# Substitutions in a nanobody modelled against an HPr family protein

The starting design is a 118-residue nanobody (VHH) that sits against the strands and adjoining loops of its target, a phosphotransferase system HPr family protein from Eubacteriales. Every structure and effect described here comes from computational prediction of the interface, not from measurement.

Target sequence: MISKEITIKNESGLESKVAARLIQKVSGFESNIWIQKNDRRANAKSLLGILSLSISRGEKVLLIADGPDEQLAISELEKFVERGMTDQQK

Starting design: QWQLVESGGGLVQAGGSLRLSCTASGFPVSTYYMGWYRQTAGNEREWVAFINTSGRTRYADSVKGRFTISRDNAKNTVYLQMNSLKPEDTAVYYCATLPSRYDERASWGQGTPVTVSS

The two are predicted to dock like this:
């Protein structure tokens, strides 16, 4: 299990459209993945869970991964977040 | 409805041992990732130890070899055996679940304070 703090840069934060893109990205990994804001945690495959965190632009969250590809998952998700949670140039 | 109650904290000298207990009600501890976290004043909660649904355990590097997480499904209880305690282990210790994909009812306990004196 590993974790990394990231800053959400999207102007609208993790609203439903952005959260759905994140779920699609997370679903490509074998690891279990969670998002934590302060004391609240959500499964990263749960849309309602992510939305309940009410993550806005500029907020810091902790990504938590546990599984066989946990290091790859954290690395790729960090890059995905840095790009504004879009699939660019593929 | 869903509750976690920690116990077993207290004051102990460096090098000593404590066993923390976390008893769950409202759900079986075997069906969720169960963990221990700790928090010092002015800091965020830090992950300490974890047990998954198959019984596999994970530890933060700072506690490996000193702490052991275990589970007793019959008592619906998770334990943290803390050995070779150091002053830097001083914190409030929390038991917690990680939510599943299908059940968002994650819970924290109220915490049990641990003080390790030199």
């Amino acid at each position: 299990m590993i974790s990394k703090e990231i800053t959400i840069k999207n102007e609208s934060g993790l609203e439903s459209k952005v959260a759905a893109r994140l779920i699609q990205k997370v679903s490509g990994f074998e690891s279990n993945i969670w998002i934590q804001k302060n004391d609240r945690r959500a499964n990263a495959k749960s849309l309602l869970g992510i939305l309940s965190l009410s993550i806005s632009r500029g907020e810091k969250v902790l990504l938590i991964a546990d599984g066989p590809d946990e290091q790859l998952a954290i690395s790729e998700l960090e890059k995905f977040v840095e790009r504004g949670m879009t699939d660019q140039q593929k | 409805q869903w509750q976690l109650v920690e116990s077993g904290g207290g004051l102990v000298q460096a090098g000593g041992s404590l066993r923390l207990s976390c008893t769950a009600s409202g759900f079986p501890v075997s069906t969720y990732y169960m963990g221990w976290y700790r928090q010092t004043a002015g800091n965020e909660r830090e992950w300490v130890a974890f047990i998954n649904t198959s019984g596999r355990t994970r530890y933060a590097d700072s506690v490996k070899g000193r702490f052991t997480i275990s589970r007793d499904n019959a008592k619906n209880t998770v334990y943290l055996q803390m050995n070779s305690l150091k002053p830097e282990d001083t914190a409030v210790y929390y038991c917690a679940t990680l939510p599943s994909r299908y059940d968002e009812r994650a819970s924290w306990g109220q915490g049990t304070p641990v003080t390790v004196s030199s």

Residues are numbered sequentially along each chain, not by an antibody scheme. In the binder's CDR3, L98 rests on target W34 and R41, while the backbones of T97 and P99 hydrogen-bond to R41 and W34, respectively. Binder E104 hydrogen-bonds to target S46, and binder R101 lies near the like-charged target K45.

In CDR1, Y33 lies against target W34 and D66 and hydrogen-bonds to target N32. In CDR2, F50 meets target M1, and R58 forms a salt bridge with target D66. Framework W108 contacts target D39 and R41, and framework E44 sits near another acid, target E5. Each step is compared with the working design, the best sequence found up to that point.

## 1. A106D

As I read it, A106D is a predicted loss for binding. Binder A106, in CDR3, only grazes target R41. An aspartate could in principle pair with that arginine, but the variant has no reliable pose, so the contacts leave the loss unexplained. The starting design is kept.

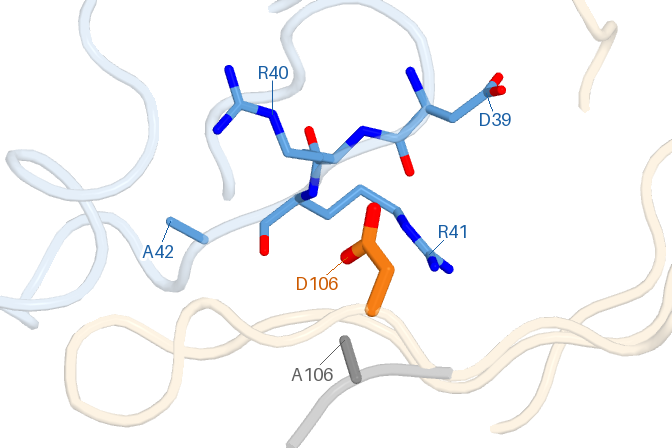
A106D laid onto the earlier pose, with the old side chain gray, the new one orange, and target D39, R40, R41 and A42 blue. Only one of the repeated predictions is pictured each time, with dashes for its possible hydrogen bonds; a bond that most other predictions lack is treated as absent in the text.

## 2. T31N/S54N/R105Y

One would expect the T31N/S54N/R105Y variant to bind more weakly than the working design. These positions lie in CDR1, CDR2 and CDR3, respectively, and none touches the target consistently beforehand. The variant cannot be placed with confidence and is dropped. An effect on loop shape is possible, but no single substitution can be blamed.

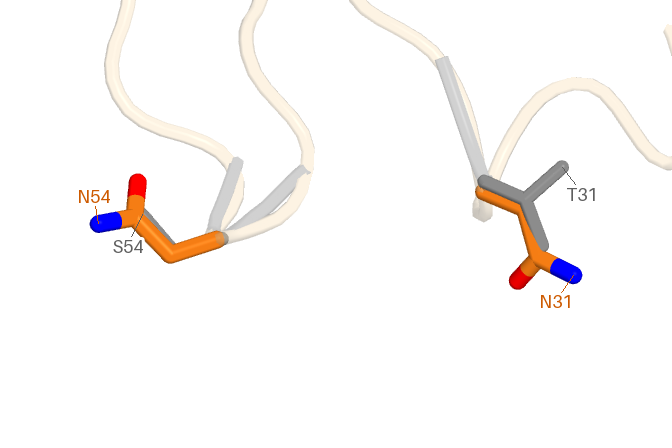
S54N and T31N laid onto the earlier pose, with no target residue close enough to draw.

## 3. T97H/R101H/E104D

At first pass, T97H/R101H/E104D seems to hurt predicted binding. Within CDR3, histidine at 101 should ease repulsion from target K45. However, histidine at 97 adds a ring beside the backbone bond to target R41, and aspartate at 104 shortens the side chain that reaches target S46. Without a dependable pose these effects cannot be separated, and none of the substitutions is retained.

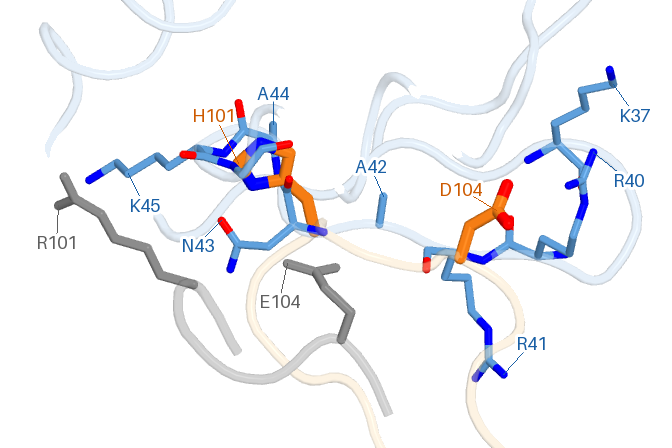
E104D and R101H laid onto the earlier pose, with target residues including R41, N43, K45 and S46.

## 4. F50M/T97R/L98I

In my reading, F50M/T97R/L98I is a loss for modelled binding. It removes the CDR2 ring that lies on target M1, brings a positive charge near target R41, and moves the branch point of the CDR3 side chain resting on target W34 and R41. Any of these could spoil the fit. The variant has no well-defined pose and is set aside.

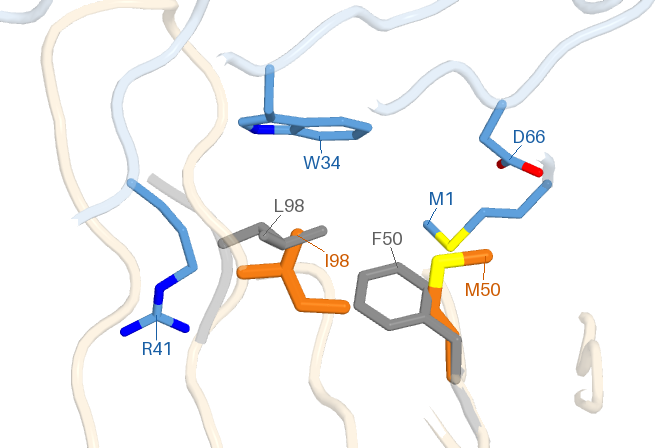
L98I and F50M laid onto the earlier pose, beside target M1, W34, R41 and D66.

## 5. P99L

The P99L variant would be expected to hold the target less tightly than the working design. Binder P99 lies against target R41 and bonds through its backbone to target W34, whereas the leucine variant finds no convincing placement. Proline restricts backbone rotation and may hold CDR3 in a suitable shape for these contacts. It stays in place.

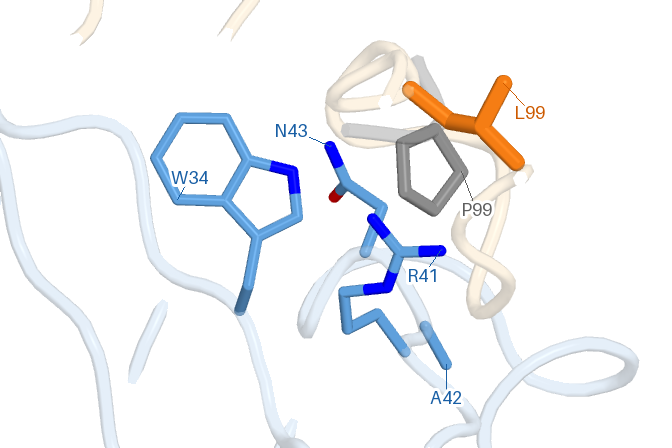
P99L laid onto the earlier pose, beside target W34, R41, A42 and N43.

## 6. Y102E

On first inspection, Y102E seems to help predicted binding. Neither residue at this CDR3 position makes lasting contact with the target, so the effect is probably indirect. Elsewhere, binder R58 gains a salt bridge with E70 on a target helix, and binder E104 now meets target L48 and hydrogen-bonds to the backbone of G49. Binder E44 also no longer lies near the like-charged target E5. Y102E enters the working design.

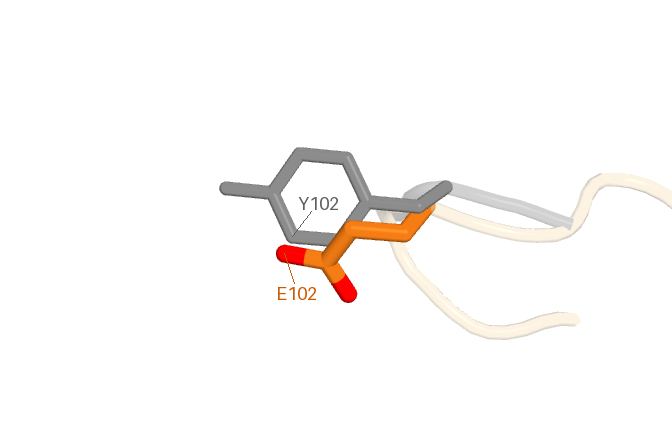
Y102E, with no target residue near enough to be shown.

## 7. T97Q

I take T97Q to be a large predicted loss for binding. Binder T97 bonds to target R41 through its backbone, which glutamine could also do, yet the variant's pose is uncertain. Threonine's compact, branched side chain may support the local CDR3 conformation, an inference consistent with the histidine and arginine variants of steps 3 and 4. T97 is kept.

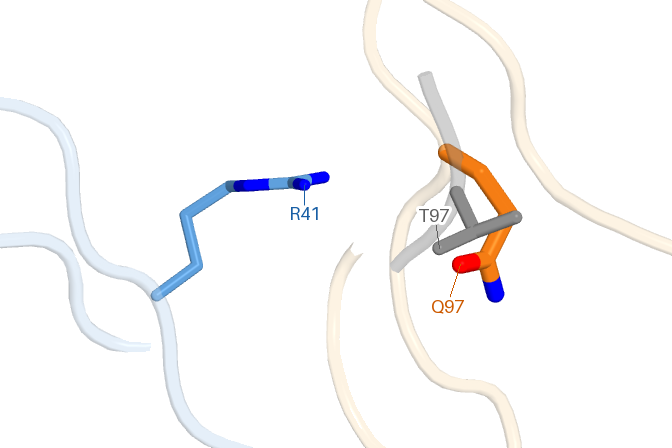
T97Q beside target R41.

## 8. A106D

One would expect A106D, now on the Y102E background, to leave binding far weaker than in the working design. Binder A106 here rests against target R41, and the aspartate variant again yields no trustworthy pose. This arrangement may not let a carboxylate pair well enough with the arginine to repay the cost of shedding water. Alanine is retained.

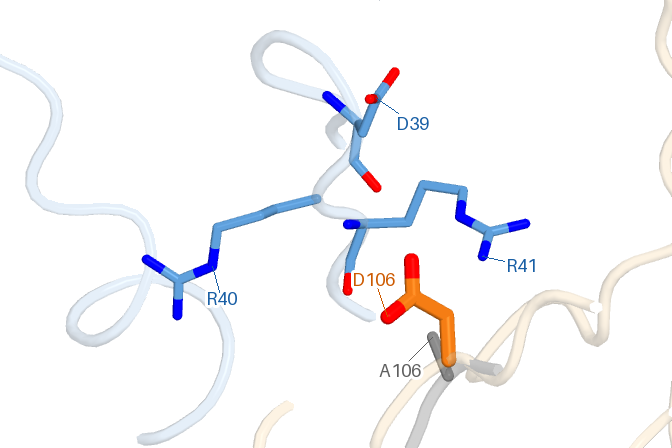
A106D laid onto the earlier pose, beside target D39, R40 and R41.

## 9. N52V

At first pass, N52V seems to hurt predicted binding severely. Binder N52, in CDR2, only brushes target D66, and that slight contact does not explain why the variant lacks a credible pose. An amide is plausibly a better neighbour for the carboxylate than valine, whose side chain cannot donate a hydrogen bond. The substitution is discarded.

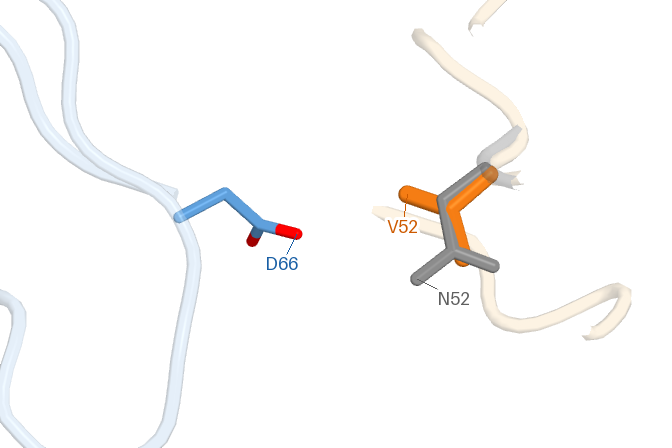
N52V laid onto the earlier pose, beside target D66.

## 10. Y33L

As I read it, Y33L is a large loss for computed binding. In the working design, the ring of binder Y33 lies against target M1, N32, W34 and D66, and the residue hydrogen-bonds to N32 and D66. Leucine has no hydroxyl, so on this background it may leave those polar groups poorly satisfied. No reliable pose emerges, and tyrosine is kept.

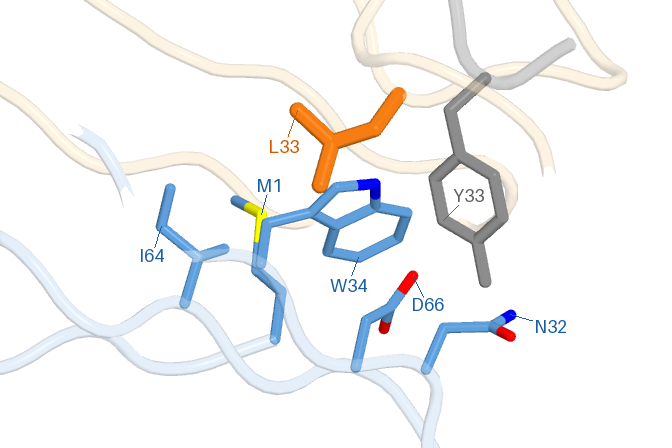
Y33L among target M1, N32, W34, I64 and D66.

## 11. E104R

The E104R variant would be expected to bind far more weakly than the working design. Binder E104 fits against target S46, L48 and G49, with hydrogen bonds to S46 and the G49 backbone. Arginine is longer, donates hydrogen bonds where glutamate accepts them, and adds positive charge near the loop carrying target K45. That mismatch may be why the variant cannot be placed securely. It is not adopted.

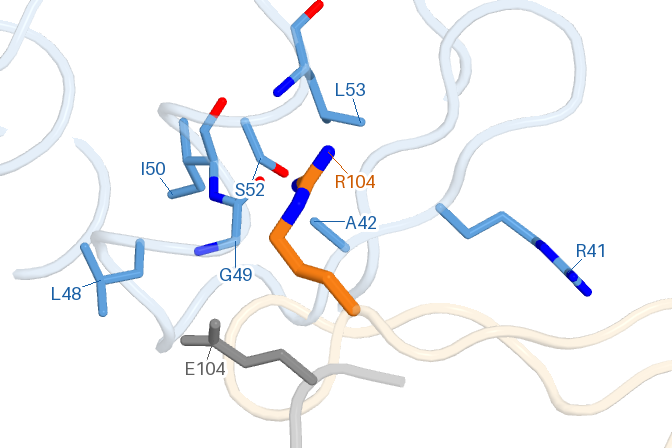
E104R laid onto the earlier pose, with target residues including R41, L48, G49 and S52.

## 12. Y33L/R58I/A106D

On first inspection, Y33L/R58I/A106D seems to help predicted binding. Binder L33 keeps contact with target M1 and W34 but gives up the tyrosine's hydrogen bonds. Binder I58 lies against target M1 and I2, without the arginine's salt bridges to D66 and E70. In CDR3, D106 now forms a salt bridge with target R41.

The pose also shifts. Framework Y37 reaches target Q36, and framework E44 hydrogen-bonds to target N38. In exchange, binder P99 loses a backbone bond to target N43, and binder E104 loses its contact with target L48 and its bond to the G49 backbone.

Y33L and A106D each fare much worse alone on the same background, so their effects depend on context. Perhaps replacing both polar anchors near target D66 with hydrophobic side chains lets the binder settle where D106 can pair with R41. R58I is not tested alone, and the credit belongs to the combination. All three substitutions are carried forward.

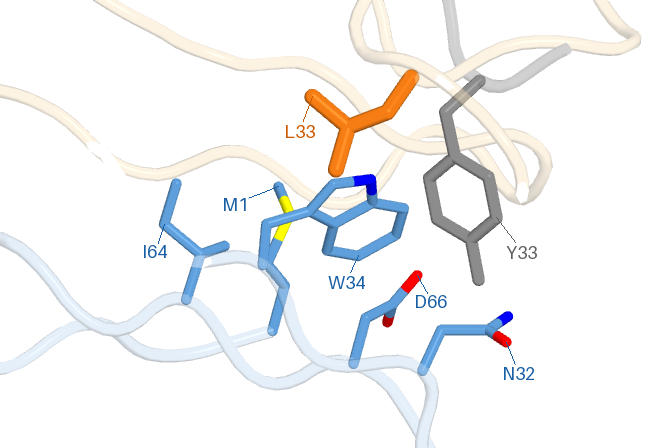
Y33L with target M1, N32, W34, I64 and D66.

## 13. P99I

In my reading, P99I is a large predicted loss for binding. Binder P99 now nestles against target W34, R41 and A42 and retains its backbone bond to W34. Isoleucine, like leucine in step 5, leaves the pose unresolved, which suggests that hydrophobicity cannot replace proline's compact ring and constrained backbone. The working design is unchanged.

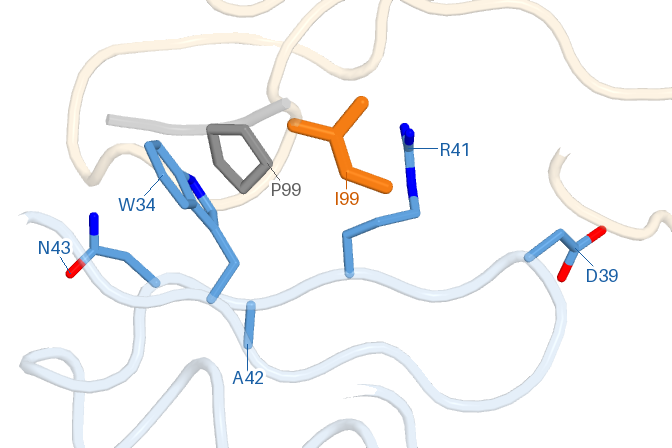
P99I laid onto the earlier pose, beside target W34, D39, R41, A42 and N43.

## 14. Y32I

One would expect the Y32I variant to bind more tightly than the working design. This CDR1 position has no persistent target contact with either side chain. The only change noted elsewhere is that binder D106 stops pressing against target R41, although their salt bridge remains. The contacts therefore do not explain the gain. Y32I joins the working design.

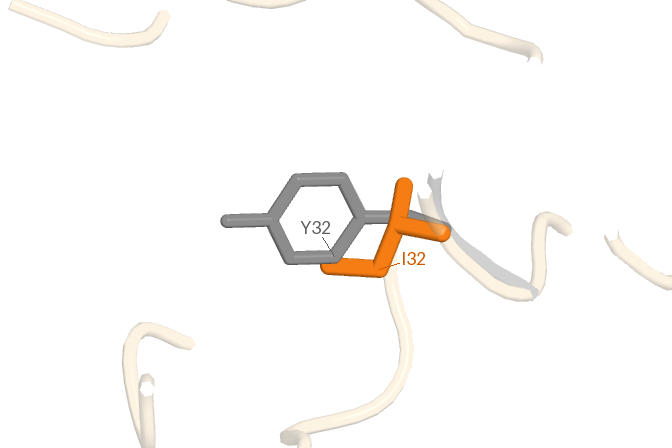
Y32I, with no target residue within drawing distance.

## 15. P28S/L33Y/I58R

At first pass, P28S/L33Y/I58R seems to hurt modelled binding greatly. Binder P28, in CDR1, makes no regular contact, while L33 and I58 together cover target M1, I2 and W34. Restoring tyrosine and arginine while keeping D106 recreates the combination of step 8, and the pose is again unreliable. This supports the idea that those positions work together, although P28S may contribute. The variant is dropped.

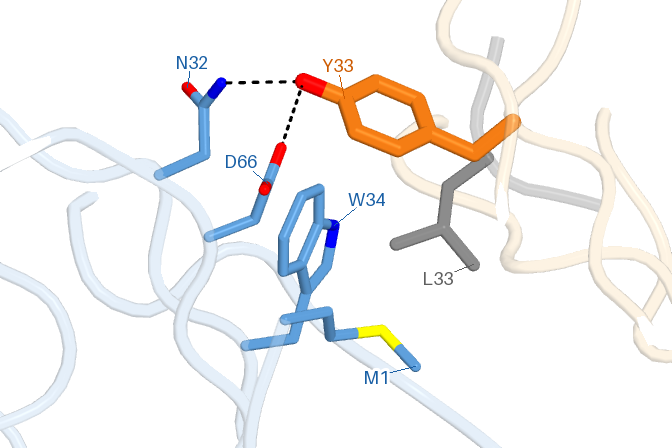
L33Y beside target M1, N32, W34 and D66.

## 16. I51W

I take I51W to be a large loss for predicted binding. Binder I51 makes only glancing contact with target M1, but its CDR2 neighbours F50 and N52 both engage the target. A bulky indole may distort this segment, though the variant gives no firm pose with which to check. Isoleucine stays.

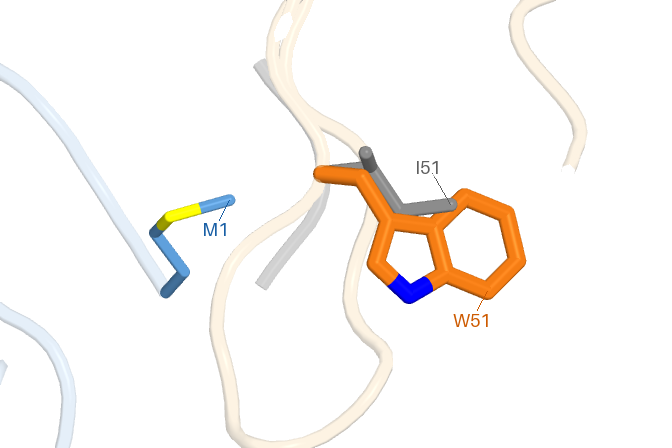
I51W laid onto the earlier pose, beside target M1.

## 17. F50A

The F50A variant would be expected to bind far less tightly than the working design. The ring of binder F50 covers target M1 and I64, whereas alanine scarcely reaches M1. Binder W47 gains contact with target Q36 and binder I58 with target I64, but binder L98 loses target W34. These rearrangements apparently cannot replace a large nonpolar side chain on this hydrophobic patch, and F50 is kept.

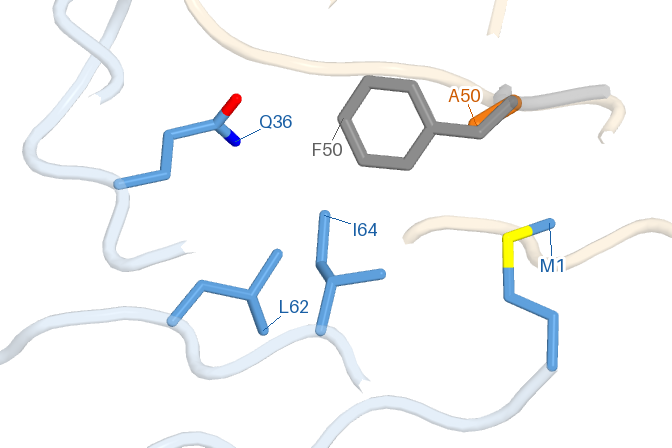
F50A with target M1, Q36, L62 and I64.

## 18. N52I/T57F/S100L

On first inspection, N52I/T57F/S100L seems to hurt predicted binding severely. Binder N52 by now touches target M1 and hydrogen-bonds to target D66, while T57 in CDR2 and S100 in CDR3 merely skim target M1 and N43, respectively. All three become larger or more branched hydrophobic residues, and no dependable pose results. Loss of the amide is a plausible cause, given step 9, but it is not isolated here. The variant is set aside.

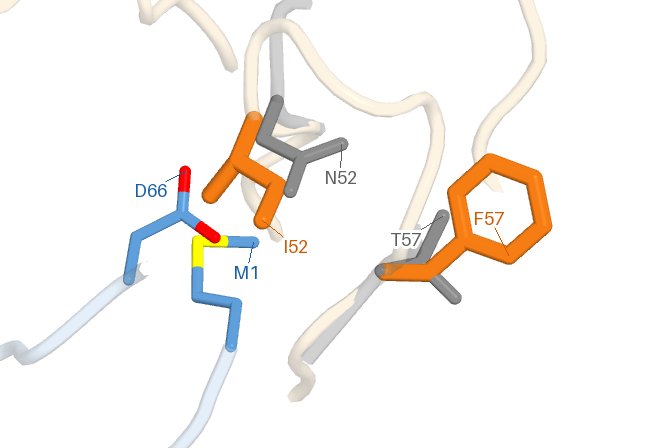
N52I and T57F laid onto the earlier pose, beside target M1 and D66.

## The resulting design and the target's preferences

The best design overall is that of step 14, which carries Y32I/Y33L/R58I/Y102E/A106D. It is predicted to bind far better than the starting design, with moderate confidence in the modelled interface.

Final design: QWQLVESGGGLVQAGGSLRLSCTASGFPVSTILMGWYRQTAGNEREWVAFINTSGRTIYADSVKGRFTISRDNAKNTVYLQMNSLKPEDTAVYYCATLPSREDERDSWGQGTPVTVSS

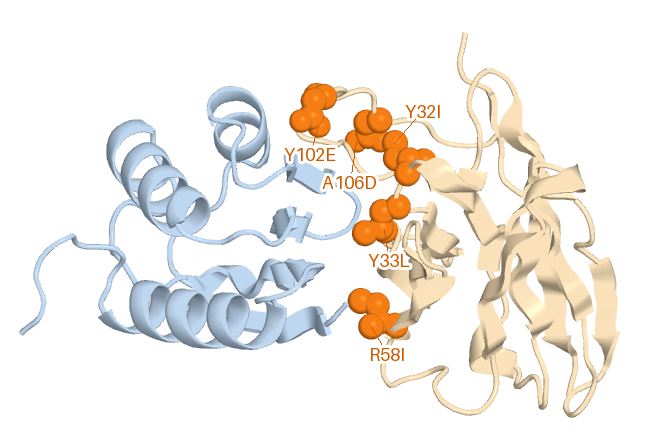
The whole final complex, with the target pale blue, the binder pale orange, and side chains that differ from the start as orange spheres.

The predictions favor hydrophobic cover for target M1, I2, W34 and I64, supplied by binder L33, I58, L98 and a large ring at position 50. Beside this patch, they favor asparagine at binder position 52 as a partner for target D66. In CDR3 they favor T97 and P99, whose backbones bond to the target strands, and glutamate at 104 facing target S46. Aspartate at 106 pairs with target R41, but is favored only in designs that also carry L33 and I58.

The framework completes the modelled interface, although no step tests it. Binder Y37 hydrogen-bonds to target Q36 and R41, binder E44 bonds to target N38, and binder R45 forms a salt bridge with target D39. Binder W47 rests on target L62, and binder W108 on target D39 and R41. Away from direct contact, the predictions prefer isoleucine at binder position 32 and glutamate at 102 to the original tyrosines.

In the binder, the predictions disfavor cutting F50 back to alanine, adding tryptophan's bulk at 51, making 52 hydrophobic, replacing T97 or P99, and reversing the charge at 104. They favor changing positions 33, 58 and 106 as a set, since neither Y33L nor A106D is tolerated on its own.